Design review of a minibinder against a DUF1831 domain-containing protein

Target, a DUF1831 domain-containing protein: MTKIVVQGMNGEMSVDDDKIKIKHTAPLFPGKREVTLDIHSLQAVVYKKAHILITGFLKLVPKGDNPMLYQTASLHQMGKDELAIVLRAFENTNPKDAEHFYNYVVGRLNQIKAAENNQL

Starting binder: MTEEEAIKAWELVLKSKDPHDQLVIAIGYKETGVSMEELSEELKKVAKNKEEKFKFLEKKLKEKGVDELQIFFAMQELKEGFDYLDKLQ

This is the structural model for those sequences.
């Protein structure tokens, strides 16, 4: 299967099957620079689409957190977040990769939630 | 900066006789609130080439107390924007 990789301003986020890896490369990053998690540990993904002069982000939201906190999150907040990357706005940033990542992970989350409901 | 402001700022970049200068001015305004007119006047005095334009923006952001992470993102945005503008020409 082809791995989906999203290149951001402060790092890279990738998914292969149900494994997500986040690697931060920005200077002065305060947290853990490499994180691996399983999609099953997530409840949601927040995606703010990047536009010219408007930075976007992808934020992974673990179970137990509140995704509504990240709908209007600042660049400063997201730039320091271990489970987020800041997206690039211009054409050398591929917005389709971020959208593909988002759609894939949300799709898997929906399948996982449906499977859990069928077990009840 | 609002999405409406960003659209207008980008239109100014594309219409400018010097789009690279106008991009520096747009990012400077976005990050500091210093007027585009003031930024334009200052930029014209000091920057003749790409390297000097990068140094101008970084210095202005530091002077205005923008934190290091936000400076990093602003400088990456300028670099990517210059690369984009170079491809249009």

All structures and binding outcomes here are computed predictions, and none has been measured in an experiment.

Step 1. K30→T + E68→D alters two positions in the starting binder: K30, in helix 2, hydrogen-bonds to the backbone of target L53, and E68, in helix 5, rests against target L28. The pair comes out behind in the prediction, so the start remains the running best. The variant cannot be placed reliably on the target. Both side chains are shorter and may fall short of their partners, but their effects cannot be separated.

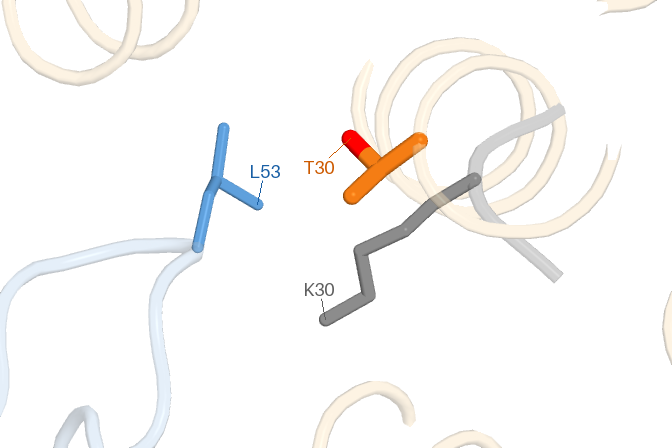
Binder K30→T beside target L53, with the old side chain in gray, the new one in orange and the target in blue. Throughout, dashed lines are the polar contacts of just the one model drawn; the text counts only contacts that most of the models share.

Step 2. Q70→L + E77→M changes helix 5, where Q70 only grazes target H76 and E77 lies against target L53. The predicted effect is positive, and both substitutions enter the running best. L70 settles against target L75 and H76, M77 reaches target M9 as well as L53, and binder E3 picks up target H51. Nonpolar side chains probably suit these largely hydrophobic surfaces better, though neither substitution can take the credit alone.

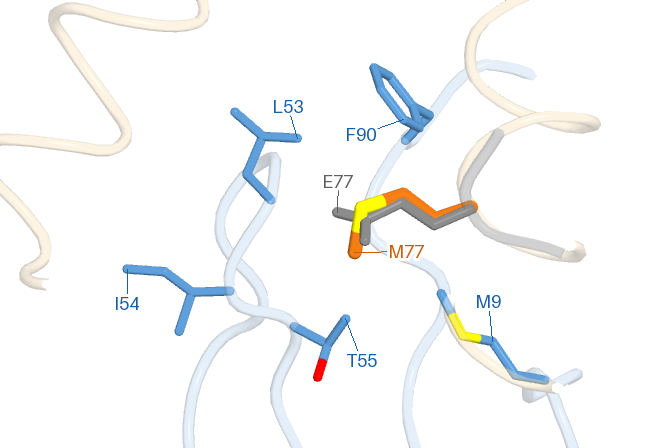
Binder E77→M among target M9, L53, I54, T55 and F90.

Step 3. M77→Q replaces the methionine that now spans target M9 and L53. This is expected to hurt, and M77 stays. Glutamine holds on to L53 but loses M9, and binder E3 parts from target H51. Since the two side chains are similar in length, the likely advantage of methionine is its nonpolar end.

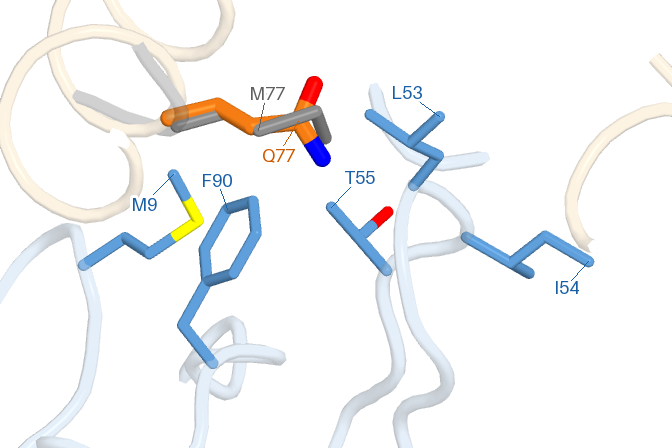
Binder M77→Q among target M9, L53, I54, T55 and F90.

Step 4. L70→D puts an acid in place of the leucine lying against the target helix at L75 and H76. The variant comes out about level in the prediction, and the running best keeps L70. D70 hydrogen-bonds to H76, while binder D67 loses its own bond to that histidine. Elsewhere, binder M1 gains target L53 and I54, and binder K30 meets I54 as binder A6 leaves it. The gains and losses may roughly cancel.

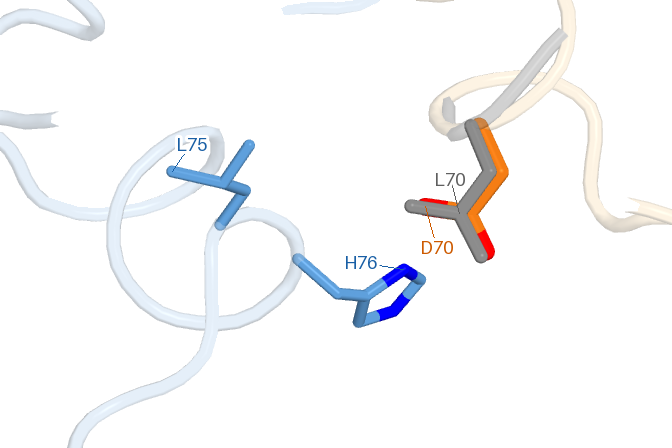
Binder L70→D next to target L75 and H76.

Step 5. L69→F enlarges a helix 5 residue that sits against target H76, G79 and K80. The substitution is predicted to be harmful and is dropped. Phenylalanine retains only H76. Leucine probably fits closely over the target helix where G79 leaves room, in a way that a larger, rigid ring cannot.

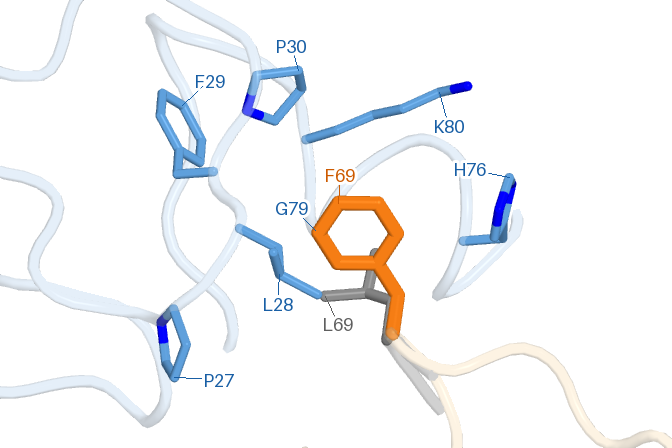
Binder L69→F with target H76, G79, K80 and the stretch from P27 to P30.

Step 6. Q76→E adds a negative charge to binder helix 5, where the glutamine only brushes target M9. It comes out ahead in the prediction and is carried forward. E76 forms a salt bridge with target R88. Glutamate and glutamine have nearly the same shape, so the charge pairing is the likely source of the gain.

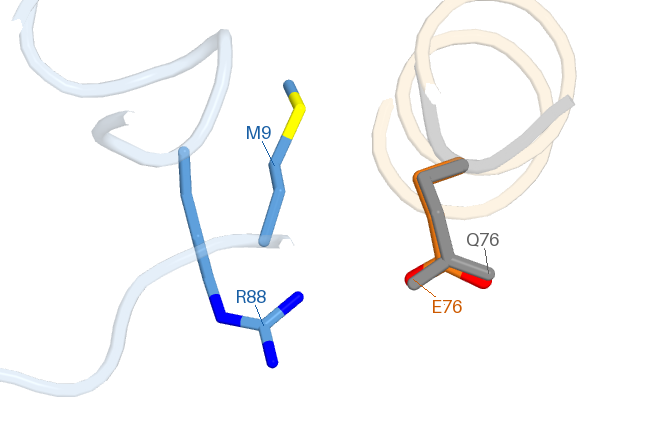
Binder Q76→E near target M9 and R88.

Step 7. A26→G + D67→A trims two binder residues: A26, in helix 2, touches target L53, and D67, in a loop, leans on target H76 and hydrogen-bonds to it. The predicted effect is negative, and neither is kept. G26 makes no lasting contact with the target, and A67 scarcely reaches H76. Either loss could matter, and glycine may also loosen the helix.

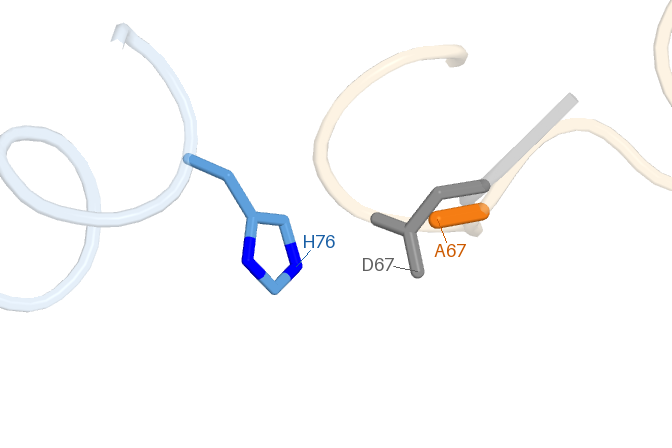
Binder D67→A beside target H76.

Step 8. F73→S puts a small polar residue in helix 5, where the phenylalanine nestles among target M9, N10, L75, G79 and V86. The design comes out far behind in the prediction, so F73 stays. Serine only skims target M9, T55 and L75. Binder L69 also loses target K80, although binder M77 gains target F90. The ring appears to fill a mostly hydrophobic pocket that serine leaves empty.

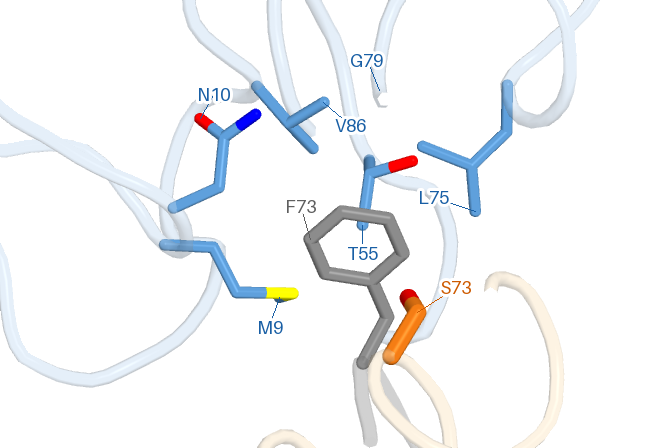
Binder F73→S among target M9, N10, T55, L75, G79 and V86.

Step 9. W10→L + F72→Y changes two aromatics: W10, in helix 1, lies against target I52 and F90, and F72, in helix 5, covers the target loop at A26 and P27. Together they are expected to hurt, and the running best is unchanged. L10 keeps I52 but loses F90, while Y72 keeps the loop contacts and adds a hydrogen bond to the backbone of target M9. Binder M1 and I27 gain target I54 and L53, respectively. Losing the tryptophan may outweigh these additions, but the tyrosine's own effect is unknown.

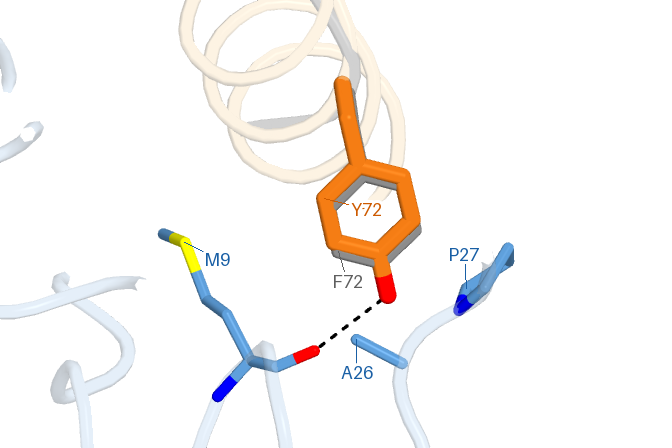
Binder F72→Y with target M9, A26 and P27.

Step 10. F73→A leaves a methyl group in place of the side chain that meets target M9, N10, L75, G79 and V86. The predicted effect is strongly negative, and the substitution is discarded. A73 has only glancing contact with M9 and L75. Binder M77 again gains target F90, and binder K30 no longer rests on target L53. Alanine is nonpolar and favors helices, so its resemblance to serine in outcome points to lost bulk as the main problem.

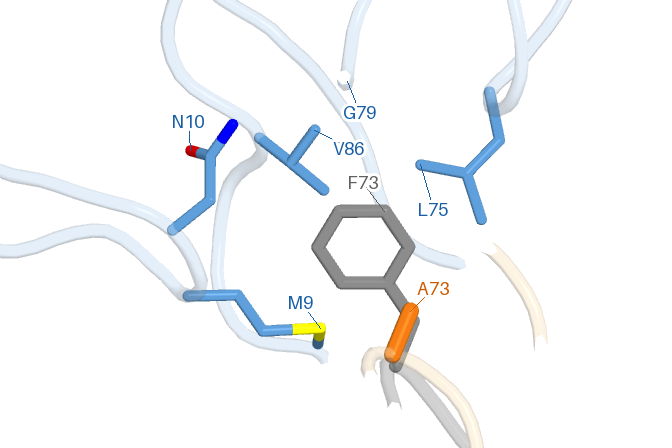
Binder F73→A among target M9, N10, L75, G79 and V86.

Step 11. W10→Y swaps the tryptophan on target I52 and F90 for a smaller aromatic. This is predicted to be harmful, and W10 remains. Tyrosine touches the same residues, and binder F72 gains target N10, so the contacts do not explain the result. The broader tryptophan ring may simply cover this hydrophobic patch more fully.

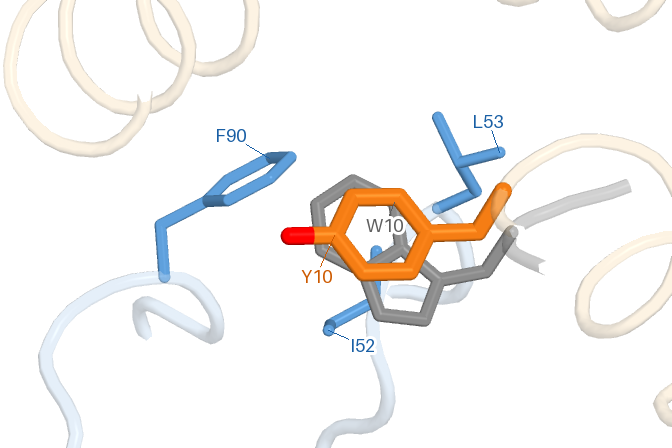
Binder W10→Y near target I52, L53 and F90.

Step 12. K30→M + E80→F makes two charged binder residues nonpolar. K30 rests on target L53, while E80, in helix 5, lies along target R88 and F90 and forms a salt bridge with R88. In the prediction the pair comes out behind, and it is set aside. M30 hardly reaches L53, and F80 stays against R88 and F90 without the salt bridge. Binder W10 and Y84 gain target L53 and I52, respectively, but binder E3 loses a hydrogen bond to target H51. The missing charge pair is a plausible cause, as is the looser contact at position 30.

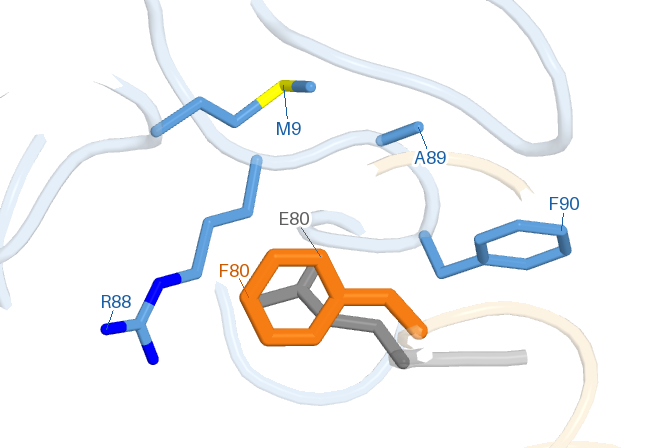
Binder E80→F with target M9, R88, A89 and F90.

Step 13. D67→E + F73→L lengthens the loop acid that touches and hydrogen-bonds to target H76, and replaces the ring among target M9, N10, L75, G79 and V86. The combination is expected to hurt and is not adopted. E67 keeps the hydrogen bond and adds a salt bridge to target K80, while L73 holds only M9 and L75. Binder E3 loses its bond to target H51, and binder L69 slips off target H76. An underfilled pocket is the likeliest explanation, in line with steps 8 and 10, though E67 is never tested alone.

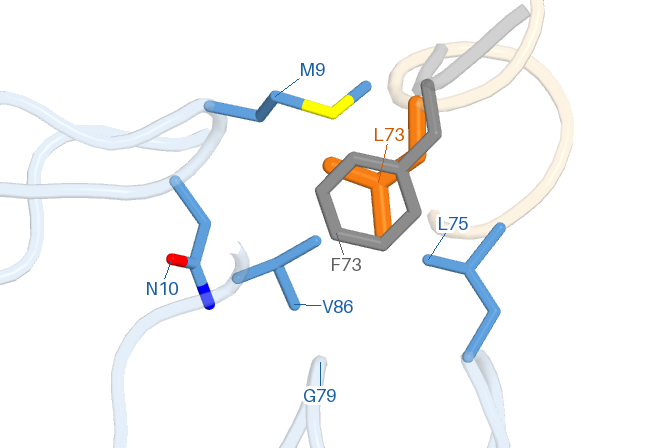
Binder F73→L among target M9, N10, L75, G79 and V86.

Step 14. L70→D again replaces the leucine on target L75 and H76, now in a binder carrying E76. This time the predicted effect is negative, and L70 stays. D70 merely grazes H76, and the hydrogen bonds from binder D67 to target H76 and from binder E3 to target H51 both disappear. Unlike in step 4, aspartate forms no bond of its own to offset the lost packing, which may explain the difference.

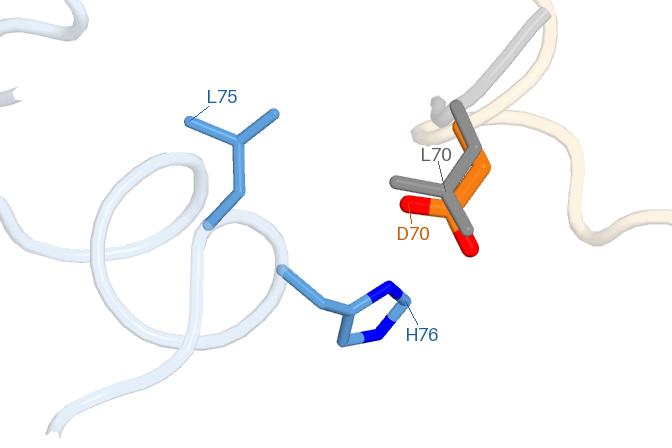
Binder L70→D beside target L75 and H76.

Step 15. W10→E + F73→N puts polar residues in place of the tryptophan on target I52 and F90 and the phenylalanine among target M9, N10, L75, G79 and V86. The pair is predicted to be very harmful, and the running best stands. No dependable arrangement of the complex emerges, so new contacts cannot be assigned. Removing both rings probably takes away much of the hydrophobic surface that seats the binder.

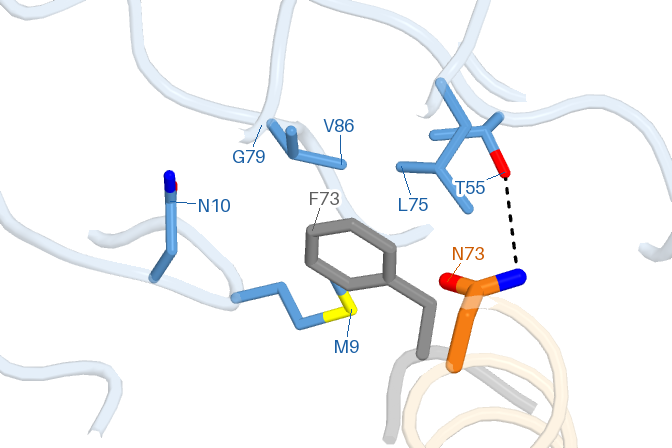
Binder F73→N with target M9, N10, T55, L75, G79 and V86.

Step 16. E80→R reverses the charge of the binder residue that pairs with target R88 and lies against it and target F90. It comes out behind in the prediction and is dropped. R80 still touches both and gains a salt bridge with target E91, but it brings a positive charge close to R88. Binder M77 gains F90, and binder K30 loses its packing against target L53. Trading attraction to R88 for repulsion probably costs more than the new bridge returns.

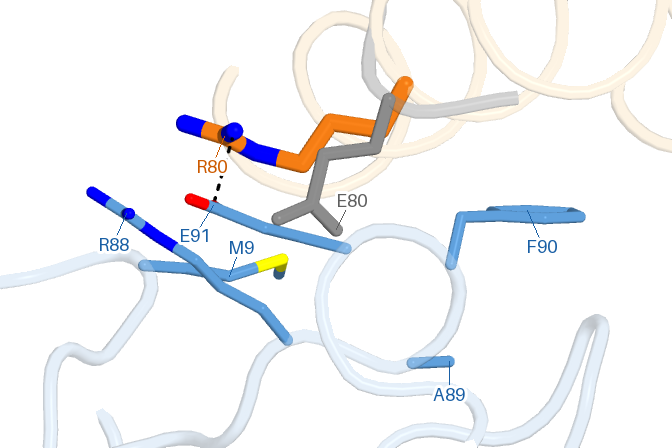
Binder E80→R with target M9, R88, A89, F90 and E91.

Step 17. E80→D shortens the same glutamate, with its salt bridge to target R88 and its packing against target R88 and F90. The substitution is expected to help and joins the running best. D80 keeps the salt bridge and the F90 contact and adds target T93, while binder Y84 gains target N92. The shorter acid may let this part of helix 5 sit more snugly against the target loop while preserving the charge pair.

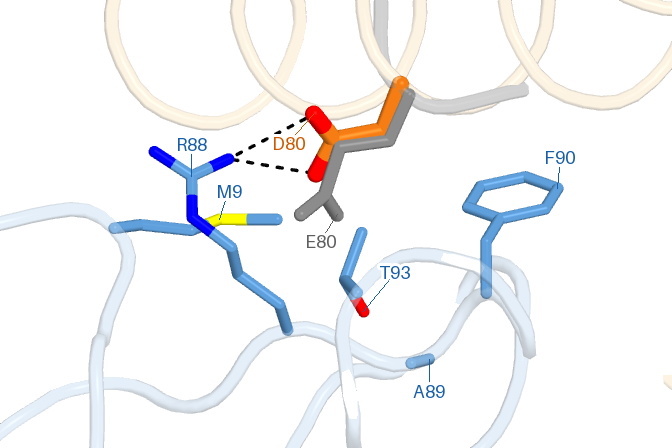
Binder E80→D with target M9, R88, A89, F90 and T93.

The overall best design carries Q70→L + Q76→E + E77→M + E80→D, all in helix 5. It comes out far ahead of the start in the prediction, and its interface is modelled with confidence.

Final binder: MTEEEAIKAWELVLKSKDPHDQLVIAIGYKETGVSMEELSEELKKVAKNKEEKFKFLEKKLKEKGVDELLIFFAMEMLKDGFDYLDKLQ

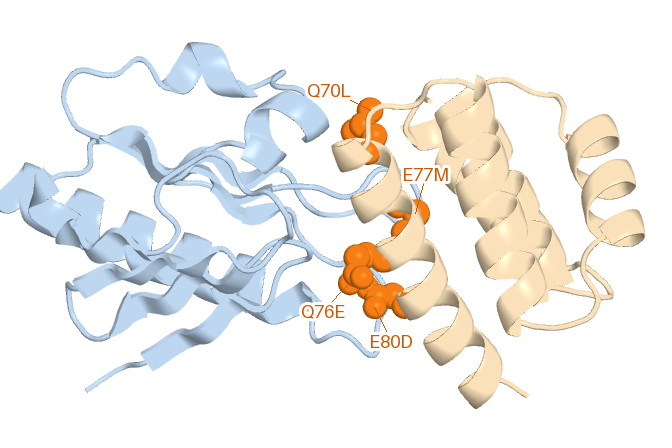
The whole final complex, with the target in pale blue, the binder in pale orange and the side chains that differ from the start as orange spheres.

Against this target, the predictions favor large aromatics at two binder positions: phenylalanine at 73, in the pocket around target M9, L75 and V86, and tryptophan at 10, across target I52 and F90. Around F73 they favor medium-sized nonpolar side chains, with binder L69 and L70 on the target helix and M77 on target L53. Near target R88 they favor acids, specifically glutamate at binder position 76 and aspartate at 80.

The modelled interface also includes hydrogen bonds from binder E3 to target H51, from binder K30 to the backbone of target L53, and from binder D67 to target H76. Binder F72 covers target A26 and P27, and binder Y84 meets target F90 and N92. No step isolates the value of these five binder residues, so keeping them is a cautious default.

The predictions weigh most heavily against a small side chain at binder position 73. They also disfavor a smaller residue at 10, phenylalanine at 69, glutamine at 77 and arginine at 80, while aspartate at 70 is neutral at best. An added hydrogen bond or salt bridge does not rescue any variant here that gives up W10, F73 or the acid at 80.